The target is a DUF1801 domain-containing protein from Micrococcales.

Target sequence: MTAADTPAAATPGTVDEYVAGFPDDVRPVLEQVRDALRRALPGAEEKIRYGMPALMFADRYGIHFAGWKKHVGLYPVGELEPDLEVEVAPHRAKKDTLQFFYRDDVPYELIERVARSLAQRHTG

Starting nanobody, numbered sequentially along the chain: QVQLQESGGGLVQAGGSLRLTCALSERDSDNLITGWFRQPPGKEREFVASLFGIIDYTHYTDSVKGRFTISRDNAENTLYLQMNSLKTEDTAVYYCAASDGLELDKAEDADYWGQGTQVTVSS

Modelled complex:
Amino acid sequence: MTAADTPAAATPGTVDEYVAGFPDDVRPVLEQVRDALRRALPGAEEKIRYGMPALMFADRYGIHFAGWKKHVGLYPVGELEPDLEVEVAPHRAKKDTLQFFYRDDVPYELIERVARSLAQRHTG
Amino acid sequence: QVQLQESGGGLVQAGGSLRLTCALSERDSDNLITGWFRQPPGKEREFVASLFGIIDYTHYTDSVKGRFTISRDNAENTLYLQMNSLKTEDTAVYYCAASDGLELDKAEDADYWGQGTQVTVSS
Repeated sequence: MTAADTPAAATPGTVDEYVAGFPDDVRPVLEQVRDALRRALPGAEEKIRYGMPALMFADRYGIHFAGWKKHVGLYPVGELEPDLEVEVAPHRAKKDTLQFFYRDDVPYELIERVARSLAQRHTG
Repeated sequence: QVQLQESGGGLVQAGGSLRLTCALSERDSDNLITGWFRQPPGKEREFVASLFGIIDYTHYTDSVKGRFTISRDNAENTLYLQMNSLKTEDTAVYYCAASDGLELDKAEDADYWGQGTQVTVSS
């Protein structure tokens, strides 16, 4: 069972509860993604929105991460500055989504830079 | 800039159905949280339903669960609200709304609004 295939099925109330619901081999990946986002967004409120974790920046803006059977998703990730966009291009799935497959080395430092870039757009 | 235009309102008897349509201009709706609010006579605008298009996640206020269905057609760039088993308390001006943020639970979350369409449910 992975919570990612049925996001509404056991809606957790906290990010800790969400992550705890994943298999032992996925849980560390989710925690490292979470840590990368925390580094980018020091002091950000963490909460569950739309059945998945969110780290909030600038009032109602933020970024979700979610575990799925084969990948971690990151959204919304709109258009980034050109050099960073080149780096994320292999991870684009839909226009505003990034996917990072567990079978690959998940690039936590890239995720951190993406989150920092998104936060800077909304801290004006 | 997102522009929203509602249609499909009207007069309907209790127990009946209506389908509201919201045309979204030029902006890819996948990256927006879109939804419907309503303003009953003499009341504040209240949340009805929202859809986070990136993952097709829907959320409904309790009073409409099981009766209303939010959906969208990305090819037509159109948001829908299917309203079944209508009750007189569903009478309101219905507004299409969208948010660039991660929330669309309250009217203050909305960054974009339509002009509204009247739904009147007679007993």

All structures and binding effects described here are computational predictions, with no experimental measurement behind them.

## Trial 1: position 29

Swapping S to T at position 29, in CDR1, leaves predicted affinity essentially unchanged. The starting nanobody has no reliably modelled binding mode, and the extra methyl group does not give it one. The starting sequence remains the template, the best design so far, on which the next trial builds.

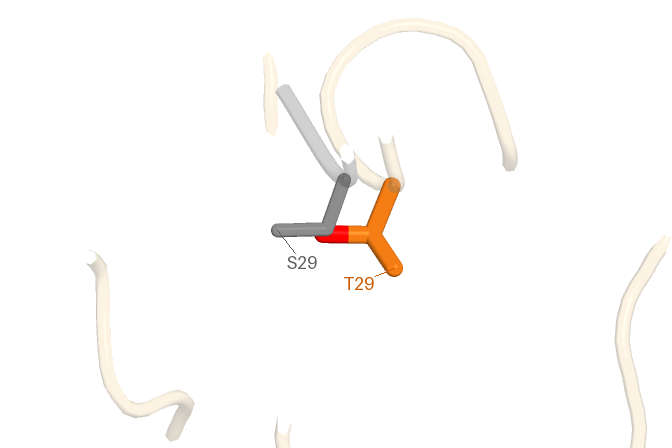
The swap S to T at position 29, with the old side chain in gray and the new in orange; target residues, blue in these close-ups, are too distant to be drawn here. Dashes in these pictures mark polar contacts in a single prediction; the text counts only contacts that most of the models share.

## Trial 2: position 33

With I to L at position 33, also in CDR1, the design ranks level with the template. Its placement on the target is uncertain with either isomer, so no contacts can be compared. The swap is not kept.

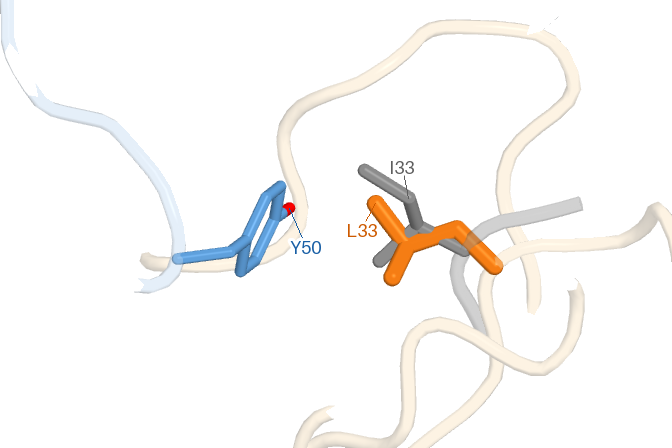
The swap I to L at position 33, with target Y50.

## Trial 3: positions 31 and 55

Together, N to D at position 31 (CDR1) and I to T at position 55 (CDR2) bring a predicted gain. A well-defined complex now emerges. Binder D31 lies against target D96 and hydrogen-bonds to target T97 and to the backbone of both residues, although this brings its negative charge near that of D96. Binder T55 hydrogen-bonds to the backbone of target Y50 and rests on target W68.

A carboxylate is a strong hydrogen-bond acceptor, and threonine offers a hydroxyl that isoleucine lacks, so either could help anchor the nanobody to these target loops. Their contributions cannot be separated, and both enter the template.

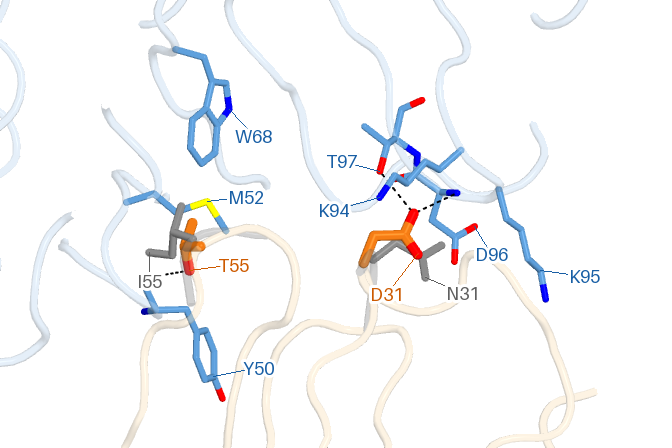
The swaps N to D at position 31 and I to T at position 55, with the old binder overlaid on the new pose near target Y50, W68, D96 and T97.

## Trial 4: positions 50 and 109

Combining S to R at position 50 (CDR2) with D to E at position 109 (CDR3) has no clear effect on predicted affinity. Binder R50, like the serine, only grazes target Y50. Binder E109 makes marginal contact with target R60, where D109 formed a hydrogen bond through its backbone.

Elsewhere, binder D100 gains a salt bridge to target K95 and binder D31 escapes the nearby charge of target D96, but binder L104 loses its backbone hydrogen bond to target Y50. These changes may offset one another. Neither swap is kept.

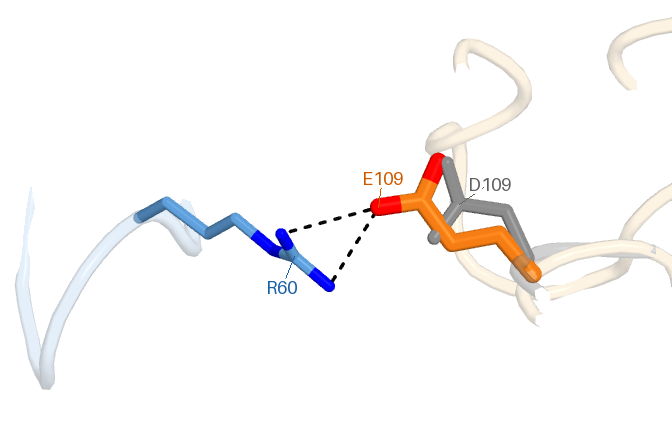
The swap D to E at position 109, with the old binder overlaid on the new pose beside target R60.

## Trial 5: position 102

The swap L to M at position 102, in CDR3, is neutral for predicted affinity. The leucine sits against target H64, Y75 and P76, and its backbone hydrogen-bonds to target R49. Methionine preserves most of this, trading contact with Y75 for contact and a backbone hydrogen bond with target Y50. The patch appears to accept either medium-sized hydrophobic side chain, and the template keeps leucine.

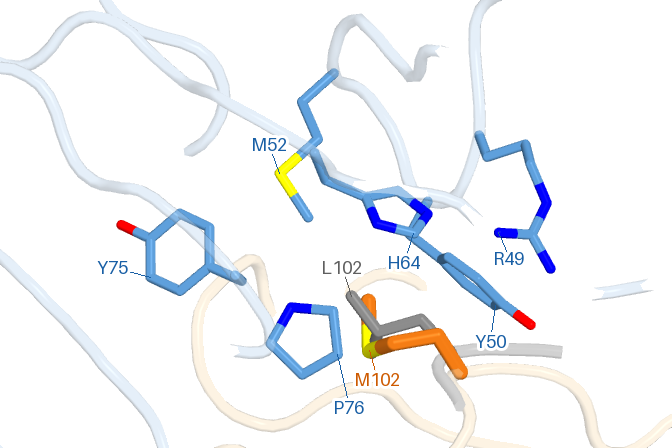
The swap L to M at position 102, among target R49, Y50, H64, Y75 and P76.

## Trial 6: position 106

Predicted affinity increases with K to R at position 106, in CDR3. The lysine has no persistent partner, whereas the arginine lies against target R60. Both residues are positive, but flat guanidinium groups can stack, particularly with acidic groups nearby. Binder E103 also gains a salt bridge to R60, while binder L104 and D109 lose backbone hydrogen bonds to target Y50 and R60, respectively.

The benefit may therefore come from the rearrangement around R60 as much as from the arginine itself. The swap is carried forward.

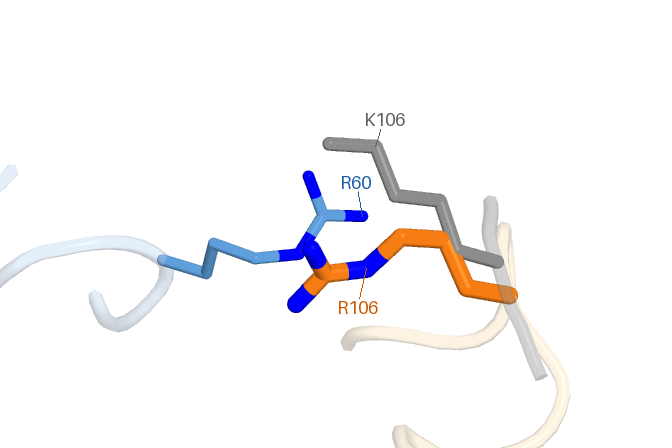
The swap K to R at position 106, beside target R60.

## Trial 7: position 109

Changing D to N at position 109 yields neither a predicted gain nor a loss. In the current template, binder D109 forms a salt bridge with target R60, which the neutral asparagine merely leans against. Binder E103 also loses its salt bridge to R60, and binder R106 loses both its contact and its charge conflict with that residue. The unchanged ranking suggests that this charged cluster is not essential. Aspartate stays.

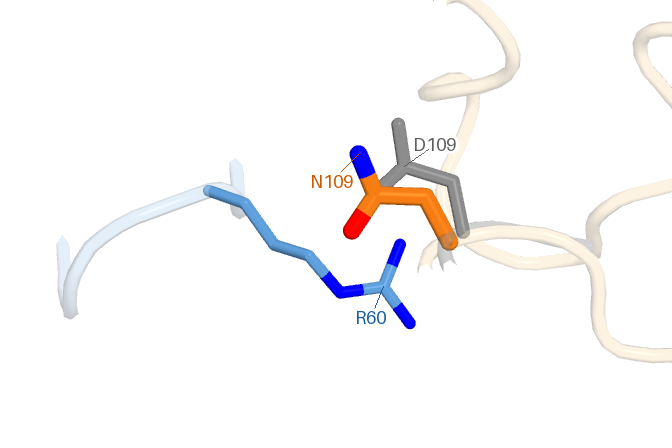
The swap D to N at position 109, beside target R60.

## Trial 8: positions 30 and 52

The pair D to L at position 30 (CDR1) and F to E at position 52 (CDR2) causes a large predicted loss. In the template, binder D30 forms a salt bridge with target K94, and binder F52 nestles against target Y50, M52 and Y75. After the swaps, the nanobody can no longer be placed reliably.

Leucine cannot pair with a lysine's charge, and glutamate is poorly suited to an aromatic, largely nonpolar surface. Either or both could be responsible, and both are discarded.

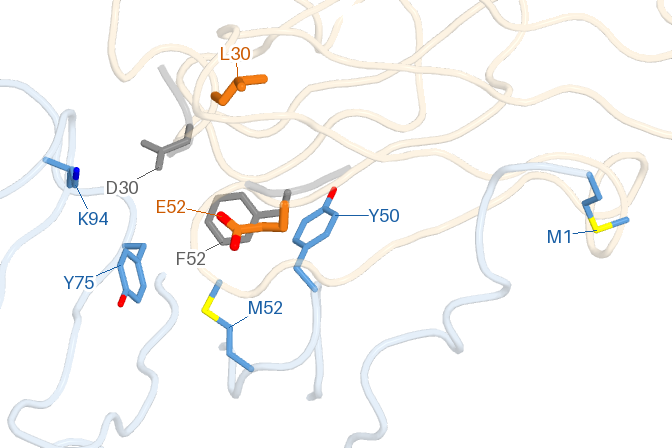
The swaps D to L at position 30 and F to E at position 52, near target Y50, M52, Y75 and K94.

## Trial 9: position 54

With I to P at position 54, in CDR2, predicted affinity decreases sharply. The isoleucine fits against target W68, Y75 and K94, whereas the proline variant has no well-defined binding mode. Proline has less nonpolar reach, restricts the backbone and lacks an amide hydrogen, so it may disturb both the packing and the shape of the loop. Isoleucine is retained.

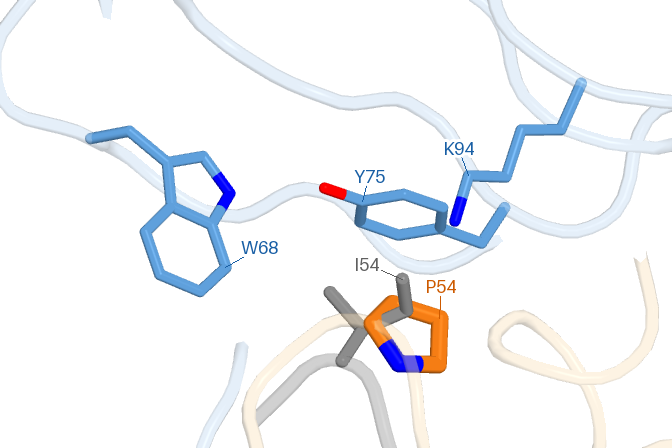
The swap I to P at position 54, near target W68, Y75 and K94.

## Trial 10: position 56

Swapping D to M at position 56, in CDR2, leaves the ranking much as it is. Neither side chain makes lasting contact with the target, which probably explains why such different chemistry matters so little. The template is unchanged.

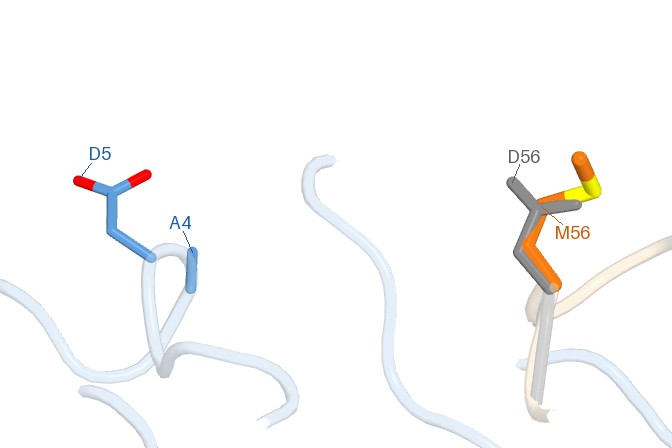
The swap D to M at position 56, with target A4 and D5.

## Trial 11: positions 54 and 101

When I to P at position 54 is combined with G to P at position 101 (CDR3), the design ranks far lower. Its pose becomes uncertain, so neither the packing of binder I54 nor the faint contact of binder G101 with target Y61 and P76 has a dependable counterpart. Proline at 54 produces a large predicted loss alone, so the effect of proline at 101 cannot be judged. Both swaps are dropped.

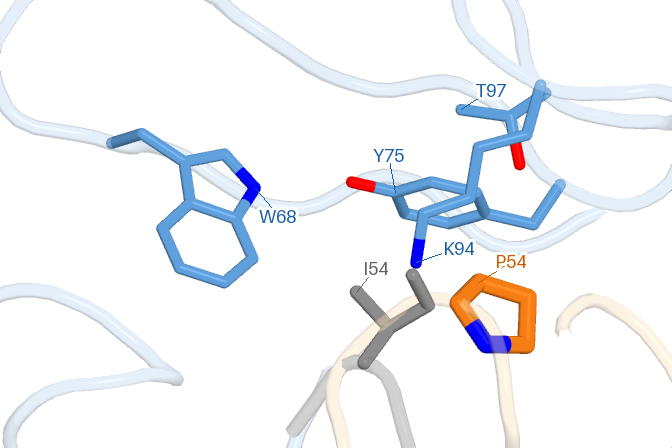
The swap I to P at position 54, near target W68, Y75, K94 and T97.

## Trial 12: positions 101 and 102

A predicted loss follows G to F at position 101 together with L to W at position 102. Binder F101 reaches target Y61 and H122, making fuller contact than glycine does. Binder W102 keeps the backbone hydrogen bonds to target R49 and Y50 and the contacts with H64 and P76, but gives up Y75. Binder E103 and R106 disengage from target R60.

New contacts form from binder D28 to target K94, binder T55 to target M52, and the backbone of binder E103 to target Y50. The added bulk may shift CDR3 into a poorer fit despite these, though neither swap can be singled out. Neither is kept.

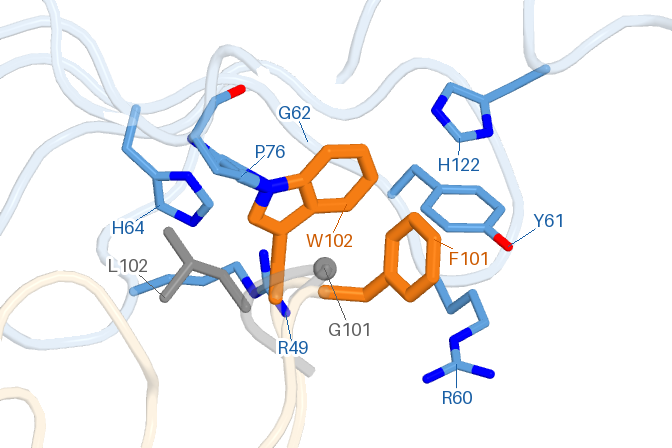
The swaps G to F at position 101 and L to W at position 102, near target R49, R60, Y61, H64, P76 and H122.

## Trial 13: position 100

Reversing the charge with D to R at position 100, in CDR3, gives a large predicted gain. The aspartate sits near the similarly negative target D96. Arginine forms a salt bridge with D96 and lies along both it and target K95.

Turning repulsion into attraction probably outweighs the new proximity to the positive K95. The gain also comes despite binder Y57 losing contact with target G51 and binder L102 losing its backbone hydrogen bond to target Y50. R100 joins the template.

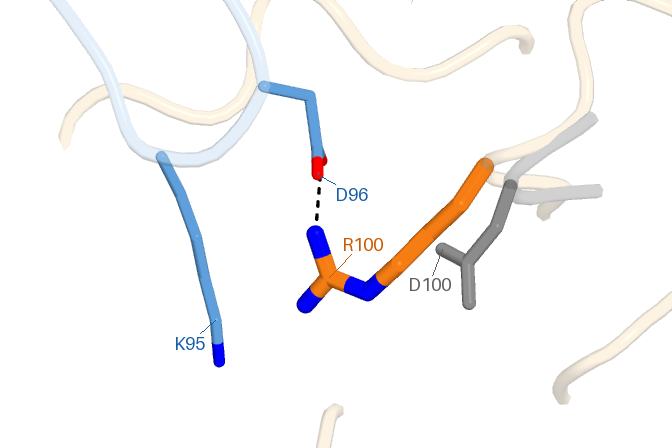
The swap D to R at position 100, beside target K95 and D96.

## Trial 14: position 53

The swap G to S at position 53, in CDR2, makes no appreciable difference to predicted affinity. Neither residue engages the target consistently. Binder E26 gains a salt bridge to target K95 and binder L102 meets target M52, without evident benefit. Glycine remains.

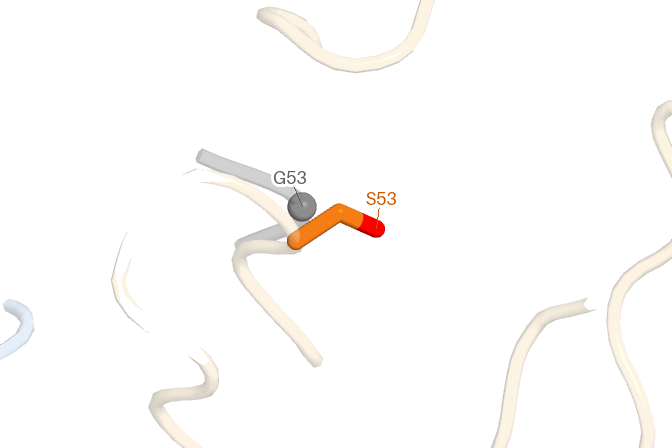
The swap G to S at position 53, with no target residue near enough to be drawn.

## Trial 15: position 33

Applied to the current template, I to L at position 33 increases predicted affinity. Both isomers rest against target Y50. Binder L102 recovers its backbone hydrogen bond to Y50, while binder D105 loses a salt bridge to target R60. Leucine's different branching may let the loops settle better around Y50, but the contacts do not fully explain the gain.

The same swap is neutral in trial 2, which suggests that such fine adjustments count only once a binding mode is established. It is carried forward.

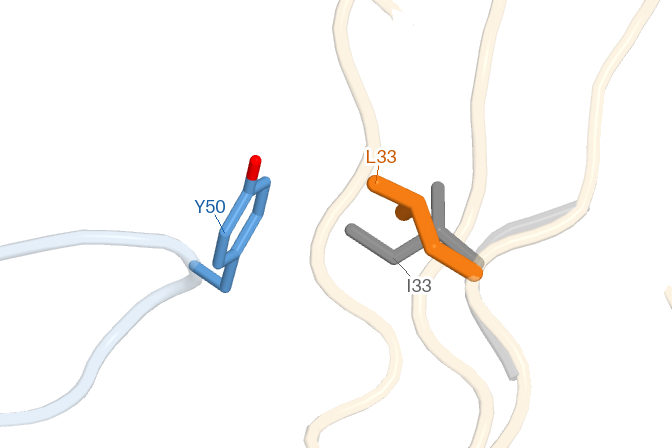
The swap I to L at position 33, beside target Y50.

## Trial 16: position 52

With F to V at position 52, the design ranks lower. Phenylalanine spans target Y50, M52 and Y75, but valine reaches only Y50. Binder L33 also loses contact with Y50, and binder I54 with target W68 and K94. Binder I54 and T55 now meet target M52, and binder E26 forms a salt bridge with target K95.

The large ring seems both to cover this patch and to position its neighbours, which a small hydrophobic residue cannot do. Phenylalanine is retained.

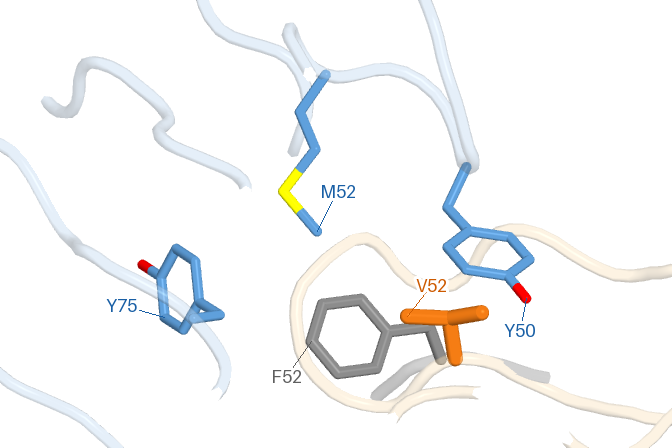
The swap F to V at position 52, near target Y50, M52 and Y75.

## Final design and target preferences

The best design is the template from trial 15, which ranks far higher than the start and has a confidently predicted interface. It carries N to D at position 31, I to L at 33, I to T at 55, D to R at 100 and K to R at 106.

Final sequence: QVQLQESGGGLVQAGGSLRLTCALSERDSDDLLTGWFRQPPGKEREFVASLFGITDYTHYTDSVKGRFTISRDNAENTLYLQMNSLKTEDTAVYYCAASRGLELDRAEDADYWGQGTQVTVSS

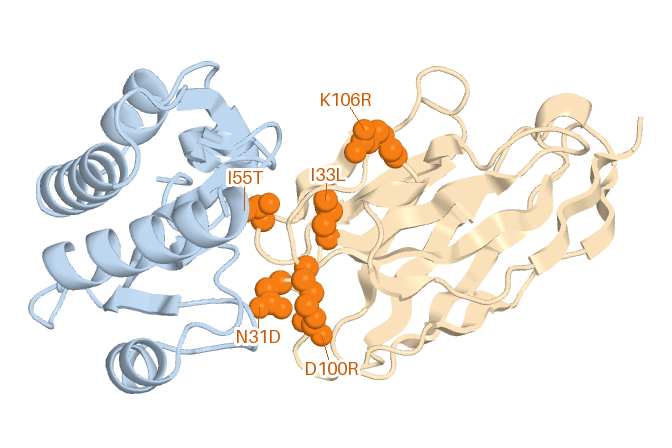
The final complex, with the target in pale blue, the binder in pale orange and side chains that differ from the start as orange spheres.

The predictions favor a well-fitted hydrophobic cover for target Y50, M52, W68 and Y75. In the binder, this means a large aromatic at 52, isoleucine at 54, leucine at 33, and leucine or methionine at 102, whose backbone also hydrogen-bonds to target R49 and Y50. Binder Y57 adds contact with Y50, and T55 combines packing with a hydrogen bond.

At the target's K94 to T97 loop, the most clearly favored choice is arginine at binder position 100, opposite D96. Binder D30 pairs with K94 and D31 supplies hydrogen bonds, although neither is tested alone. Near target R60, arginine at binder position 106 is preferred to lysine, while the salt bridges from binder E103 and D109 appear dispensable. Binder positions 53 and 56 tolerate the swaps tried.

The predictions argue against an acidic residue at binder position 100, proline at 54, a small side chain at 52, and bulky aromatics at 101 and 102 together. They also strongly disfavor removing the charge at 30 while introducing one at 52.